# Editing a minibinder against a Clostridium DUF4183 protein

The target was a DUF4183 domain-containing protein from Clostridium, possibly a single domain of it.

Target sequence: MSKICNMAMLGDQCDSANIDTNRCCRLFIRKFSFFEGEGAGNCGEDILPRAGNDIGFSIVFGNYGEVPYNPGNNPTVRDRLVVPSGLSLRVEDLSRESGYELYSQELGRALVVGDVLTSGTYNFTVTKGGKNNFIIGPNSVVGISMLFRIL

Starting minibinder: SNKDILRENVLEVSKIIAQTEDEDILAGAKKMYRRLWATIKAGDEDASKKMIKEARAFIKRARQ

A model of the two together, with the target as the first chain:
Amino acid sequence: MSKICNMAMLGDQCDSANIDTNRCCRLFIRKFSFFEGEGAGNCGEDILPRAGNDIGFSIVFGNYGEVPYNPGNNPTVRDRLVVPSGLSLRVEDLSRESGYELYSQELGRALVVGDVLTSGTYNFTVTKGGKNNFIIGPNSVVGISMLFRIL
Amino acid sequence: SNKDILRENVLEVSKIIAQTEDEDILAGAKKMYRRLWATIKAGDEDASKKMIKEARAFIKRARQ
Repeated sequence: MSKICNMAMLGDQCDSANIDTNRCCRLFIRKFSFFEGEGAGNCGEDILPRAGNDIGFSIVFGNYGEVPYNPGNNPTVRDRLVVPSGLSLRVEDLSRESGYELYSQELGRALVVGDVLTSGTYNFTVTKGGKNNFIIGPNSVVGISMLFRIL
Repeated sequence: SNKDILRENVLEVSKIIAQTEDEDILAGAKKMYRRLWATIKAGDEDASKKMIKEARAFIKRARQ
């Protein structure tokens, strides 16, 4: 379903206008990282991350479409963090939309400032108002940003 | 608080990073993102007030 198409003609010339009748959700998700040592070297080069340095991750997701996205009984947004052997990360800060949290399966609770993530894999779900199967409304964008310290 | 406002600016700048197709805006947004976190860490009230003004101006320009 589709377009309402209208074409006007004059001789062999034509022009058309279309109205898209297909209303849908248009989901997106982006993840990106930050390291404070990026470009910090003598010649603008990056330095290697080590204990005492901070790293950040951001998740941005949303719906560009006019139809809400309903995940049903499935988690709306999942995230996976791997902390390599020999490292731990401490949550230094969180910046997130009101009501949104990162729930950790491994911790059995939402991530909070001060949490220490030892080496291993952490499976997160984003929750809204405590629910992991929240609807993503039309024309909406949500951000969650995390700042960690390498221990 | 100023830290709460800075955290909101982190979110707005992160949304710009995620959505922009302009390479100059992207580069500026990544730089602003880094500066915002550094300012939150430092906790200096005068620096925070200045950073808030700079971030708001950047966000406004990036969304025009």

All structures and binding effects described here were predicted by computer, and none was measured in a laboratory.

## The aromatic patch and the acidic edge

Step 1 made S14→Y and Y33→W in the binder. S14 had rested against the target's F32, while Y33 touched F32 and F34 and hydrogen-bonded to S58. The variant ranked far lower. Both new rings reached the target's F34, but neither touched F32, and the hydrogen bond was gone. Two enlargements so close together probably crowded the patch.

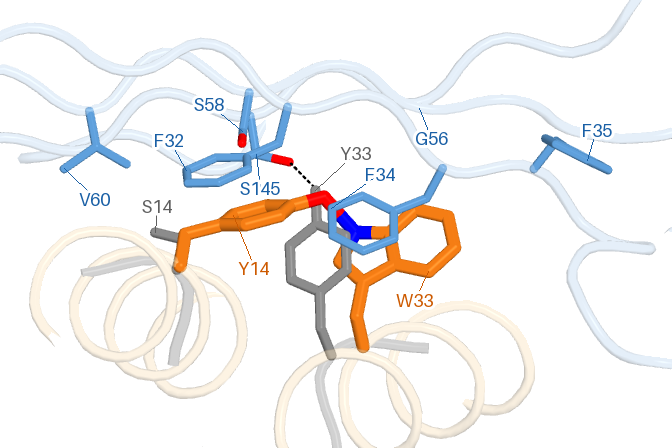
S14→Y and Y33→W near target F32, F34 and S58, with old side chains gray, new ones orange and target residues blue. These views use one predicted model apiece and draw its polar contacts as dashes; the discussion ignores those that don't recur across predictions.

Step 2 made K41→E. The binder's lysine had formed salt bridges with the target's E36 and D54 and touched L147, despite lying near the positive R149. A weaker binder was expected. The glutamate kept the L147 contact but lost both bridges and put negative charge beside D54, suggesting that the acids mattered more here than R149.

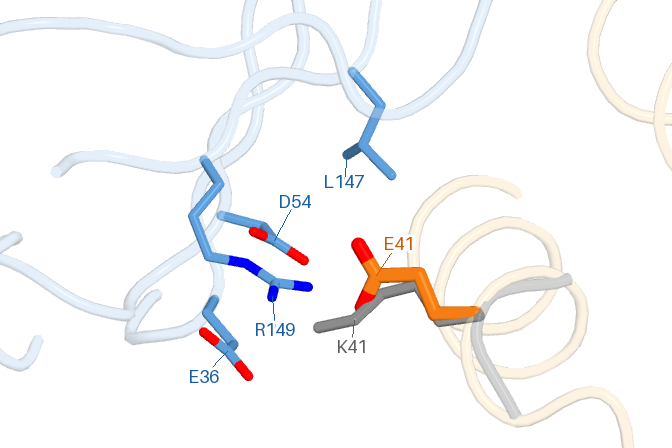
K41→E beside target E36, D54, L147 and R149.

Step 3 paired I17→L, at a contact with the target's F32, with K41→Y, at the same salt-bridging lysine. This design fell far below the incumbent, still the starting sequence. L17 kept F32, but the binder's S14 and Y33 lost it, and Y41 merely leaned on the target's R149. The missing bridges likely contributed, though the edits could not be separated.

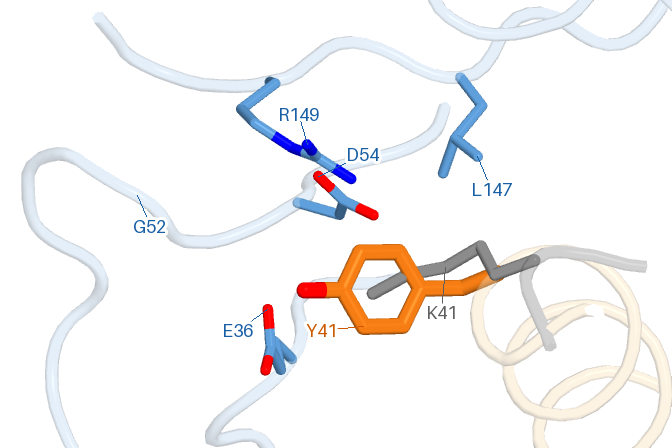
K41→Y among target E36, D54 and R149.

## The rim and the strand around target S95

Step 4 made K30→R on the binder's second helix, where the lysine had no lasting contact with the target. The design ranked higher and became the incumbent. The arginine hydrogen-bonded to the backbone of the target's S33 and formed a salt bridge with E38. Its longer reach and extra hydrogen-bond donors probably achieved what the same charge on lysine had not.

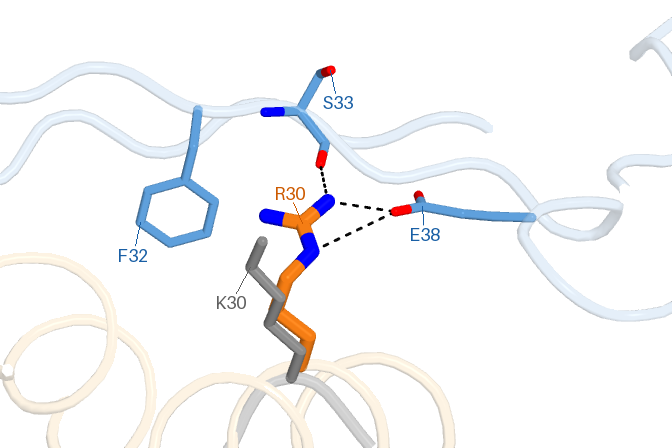
K30→R next to target F32, S33 and E38.

Step 5 tried G28→E, at a binder position clear of the target. The ranking was essentially unchanged, and the edit was dropped. The glutamate found no partner on the target either.

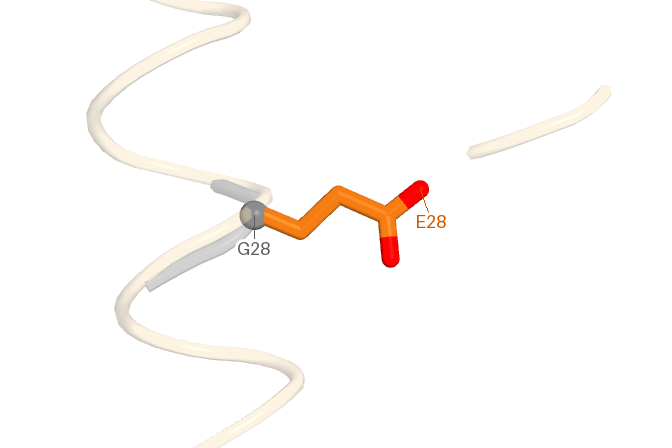
G28→E, with no target residue near enough to draw.

Step 6 made R7→K. The binder's arginine had formed a salt bridge with the target's D93 and lain against S95, hydrogen-bonding to it through the backbone. The variant ranked about level, so R7 stayed. Lysine preserved those interactions and added a hydrogen bond to the backbone of the target's L94. Either positive side chain apparently served.

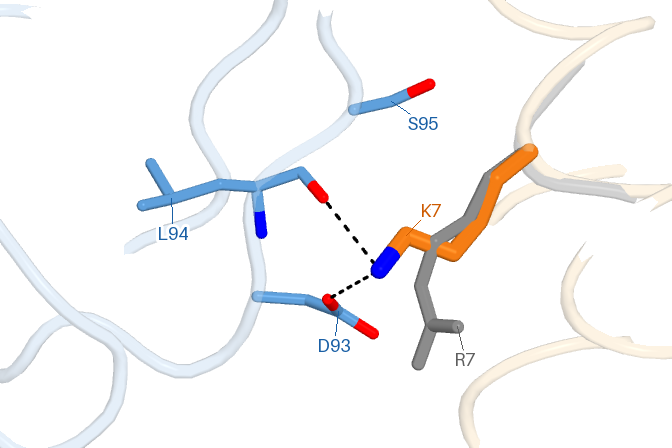
R7→K along target D93, L94 and S95.

Step 7 combined S14→A, against the target's F32, with R30→F, at the arginine holding the target's S33 and E38. The pair was expected to bind more weakly. Both new side chains touched F32, but phenylalanine could make neither of the arginine's polar interactions. That was a plausible cost, though the alanine may have shared the blame.

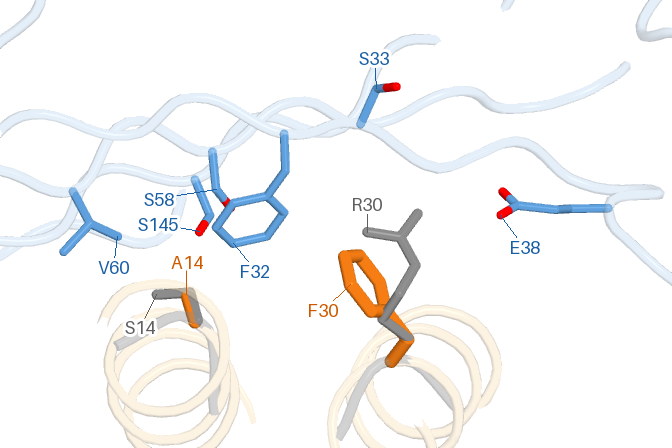
S14→A and R30→F around target F32, S33 and E38.

## The binder's third helix

Step 8 made R56→K, at a binder residue out of contact with the target. The ranking held steady and the incumbent remained. The lysine kept the charge and likewise stayed off the interface.

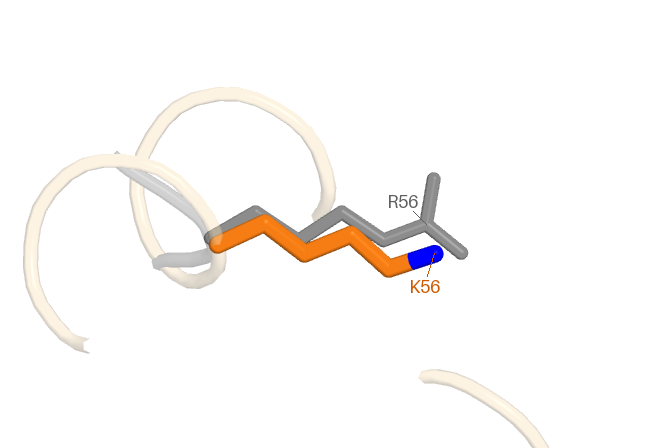
R56→K, with no target residue close enough to show.

Step 9 joined D46→E and A57→K, neither at a binder position that engaged the target. There was no appreciable change in rank, and neither was kept. The new side chains also made no sustained contact across the interface.

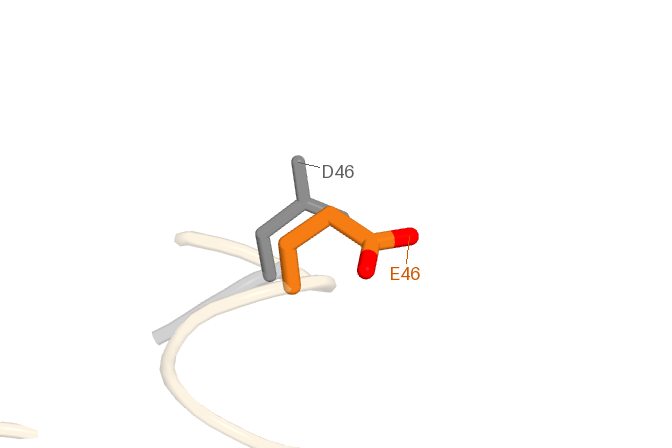
D46→E, with no target residue within drawing range.

## The charged contacts and the first helix

Step 10 made R30→Y and K41→E, replacing the binder residues that bridged to the target's E38 and to its E36 and D54. The result ranked far lower. No reliable bound arrangement emerged, so new contacts could not be read. K41→E alone had done less harm in step 2, which suggested that losing both positive anchors compounded the damage.

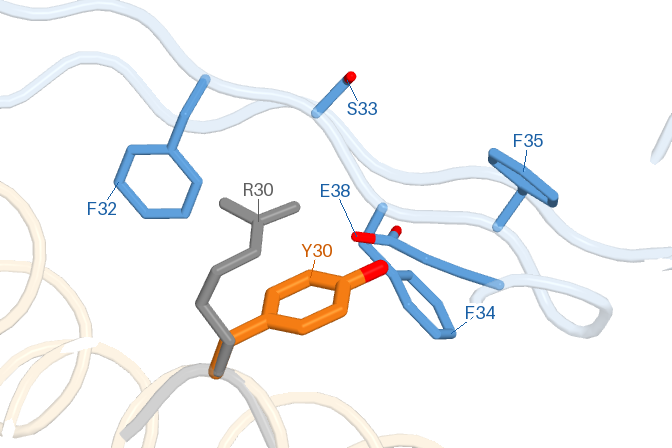
R30→Y, overlaid on the incumbent's pose, near target S33, F34 and E38.

Step 11 brought R7→H together with A18→Y. The binder's R7 had paired with the target's D93, and A18 had nestled against the target's R30 and V60. A much weaker binder was expected, and its placement on the target was uncertain. Histidine, mostly uncharged, may have surrendered the salt bridge, and tyrosine may have been too large for the alanine's space.

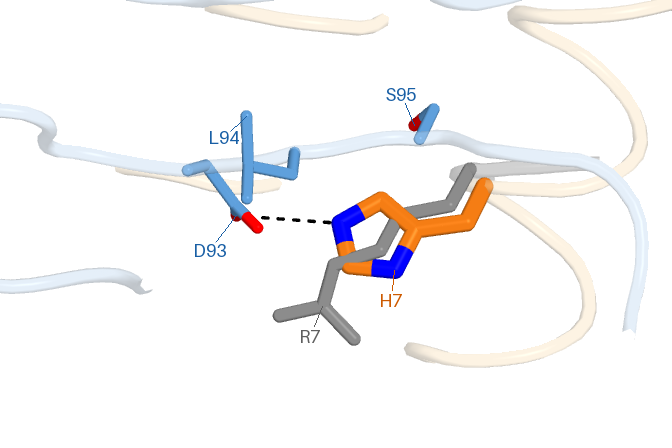
R7→H beside target D93, L94 and S95.

Step 12 tested D46→E alone, away from the target on the binder's third helix. It ranked alongside the incumbent and was not adopted. The slightly longer acid still reached no target residue.

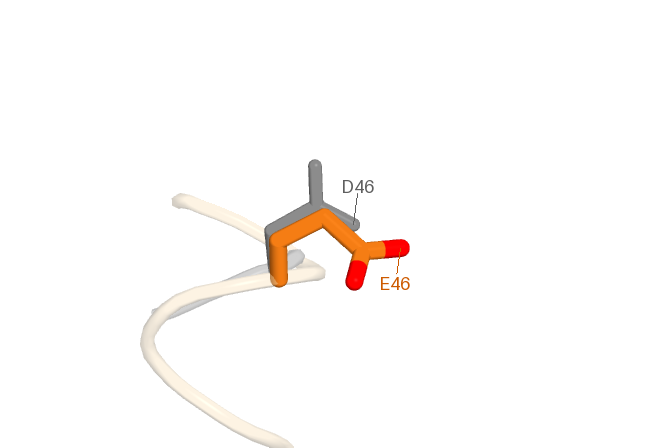
D46→E on its own, with no target residue near enough to appear.

Step 13 made S14→T and K41→Y, changing the binder's serine against target F32 and its lysine between target E36 and D54. The design ranked far lower. T14 touched the target's S58 instead of F32, and Y41 only grazed E92 and R149. As in step 3, tyrosine sacrificed the salt bridges, while the branched threonine may also have disturbed a snug site.

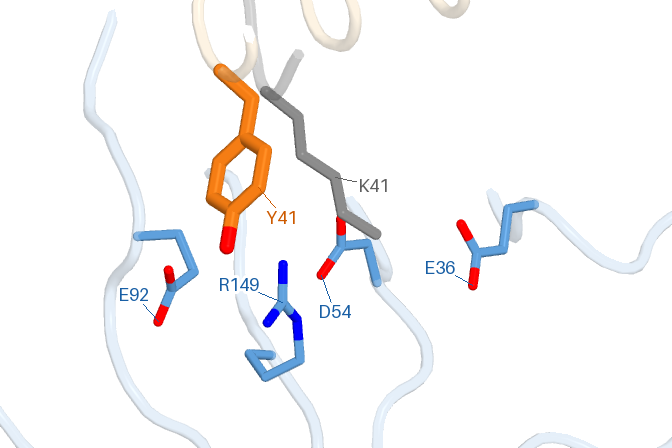
K41→Y with target E36, D54, E92 and R149.

## The hydrophobic center and its surroundings

Step 14 combined V10→I and Y33→L. The binder's V10 had touched target S95, and Y33 had covered target F32 and F34 while hydrogen-bonding to S58. The variant was expected to be a stronger binder, and both edits entered the incumbent.

I10 still touched S95, and L33 kept both phenylalanines. The binder's S14 now hydrogen-bonded to the target's S58, L11 reached I144, and K15 bonded to the backbone of V141. The smaller leucine may have let the first helix settle closer, but neither edit was tested alone.

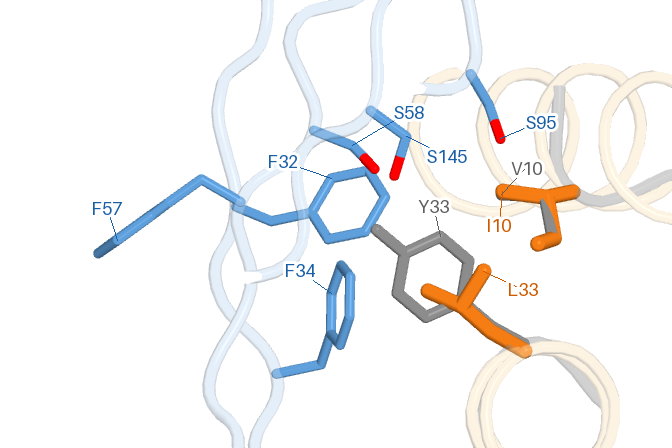
Y33→L and V10→I near target F32, F34, S58 and S95.

Step 15 made L26→K, at a binder position with no regular partner on the target. The ranking scarcely moved, so L26 stayed. The lysine did not engage the target either.

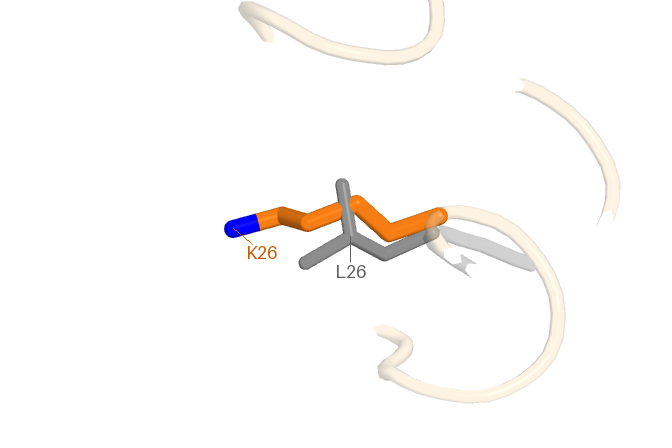
L26→K, with no target residue close enough to draw.

Step 16 paired R7→L, at the binder's salt bridge to target D93, with L33→A, over target F32 and F34. This design ranked lower. L7 kept its hold on S95 but lost the bridge, although the binder's K3 picked up D93. A33 reached only F34. Either the lost charge or the thinner hydrophobic cover could have been responsible.

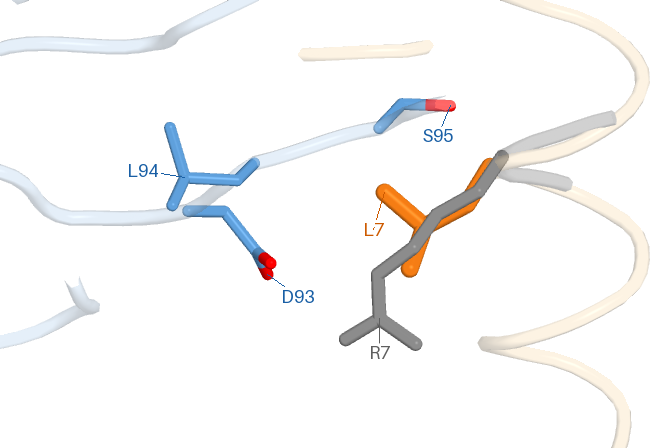
R7→L against target D93, L94 and S95.

Step 17 made L11→I and L33→S. The binder's L11 had lain across the target's S95, R96, E97, G143 and I144, and L33 against its two phenylalanines. Weaker binding was expected. I11 retained all of those neighbors, whereas the serine at 33 lost F32 and only brushed F34. Together with step 16, this suggested that position 33 needed enough nonpolar bulk to span both rings.

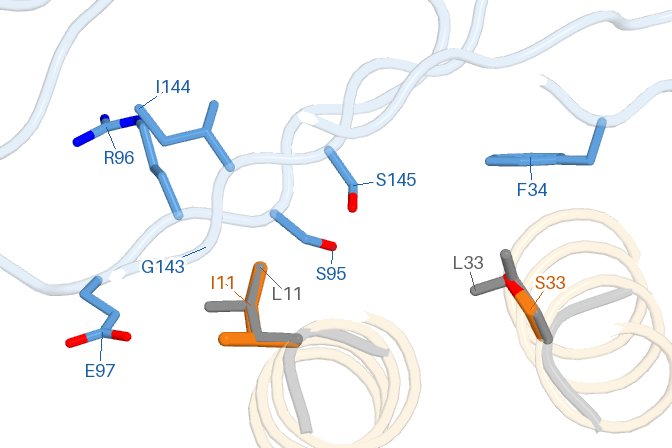
L11→I and L33→S with target F34, S95, E97, G143 and I144.

## Along the first helix

Step 18 combined N9→L with D46→E, both at binder positions off the interface. The design ranked higher and replaced the incumbent. Neither new residue touched the target, although the binder's Q19 gained a contact with target F28 and I10 slipped away from S95. These contacts did not clearly explain the gain. D46→E had been neutral on an earlier incumbent, which pointed tentatively to L9, perhaps because leucine favors a helix more than asparagine does.

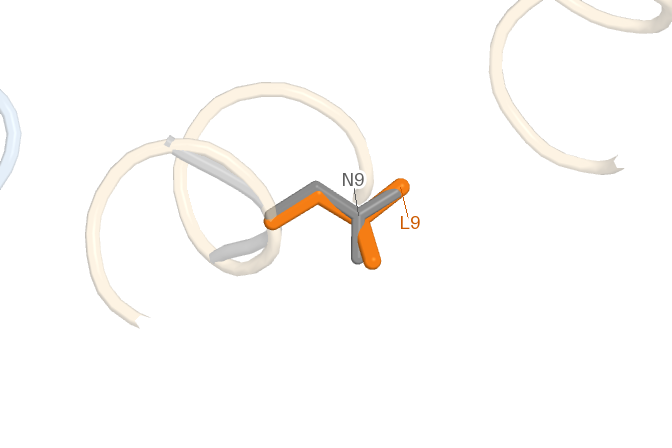
N9→L, with no target residue near enough to show.

Step 19 made K15→Y and A18→L. The binder's K15 had formed a salt bridge with target E97 and lain along V141 and V142, while A18 sat against the target's R30 and V60. The variant ranked far lower and was discarded. Its bound position was too uncertain to interpret. The lost charge may have hurt, and, as in step 11, a larger residue at 18 may not have fitted.

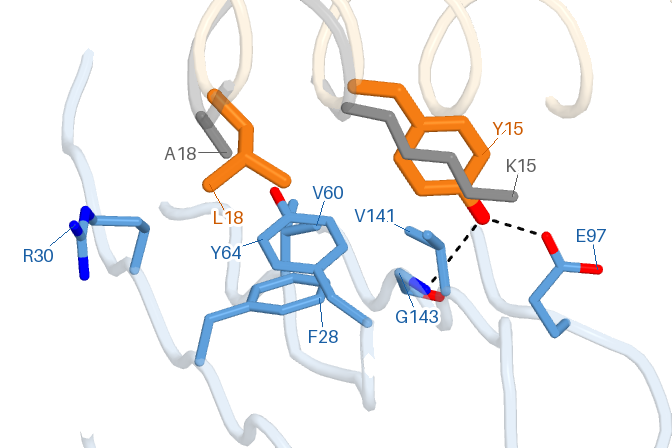
K15→Y and A18→L near target R30, V60, E97 and V141.

## The whole interface

The best design came from step 18 and carried N9→L, V10→I, K30→R, Y33→L and D46→E. It ranked far higher than the start, and its interface was predicted with confidence.

Final minibinder: SNKDILRELILEVSKIIAQTEDEDILAGARKMLRRLWATIKAGDEEASKKMIKEARAFIKRARQ

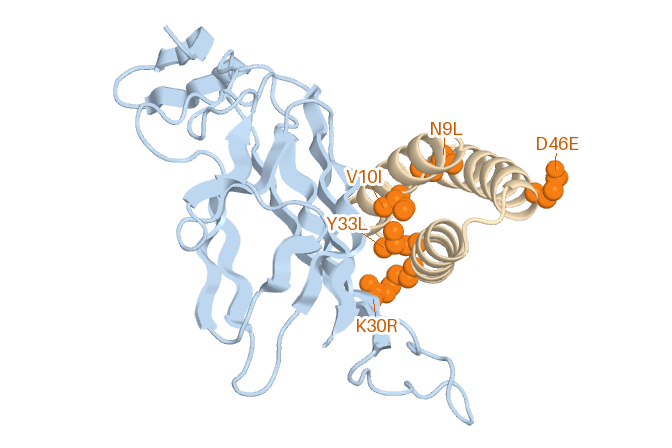
The final complex, with the target pale blue, the binder pale orange and the side chains that differ from the start as orange spheres.

The predictions favored a hydrophobic center flanked by positive side chains. On the binder, that meant a medium-sized nonpolar residue such as leucine at 33, joining I17 against the target's F32 and also covering F34. L11 lay between the target's S95 and I144. W37 spanned the target's F34, S95, S145 and L147, and Q19 hydrogen-bonded to Y64, though neither binder residue was ever varied.

Around that center, the predictions favored arginine at binder position 30 for the target's S33 and E38, lysine at 41 for E36 and D54, and arginine or lysine at 7 for D93. The binder's K15 similarly met target E97. Small residues, serine at 14 and alanine at 18, appeared to suit the close approach of the first helix, and leucine at 9 may have helped indirectly.

Designs fared worse when they gave up those positive charges, enlarged positions 14 or 18, or put tryptophan, alanine or serine at 33. Of these, only K41→E was tested alone, so the other cautions rested on paired edits.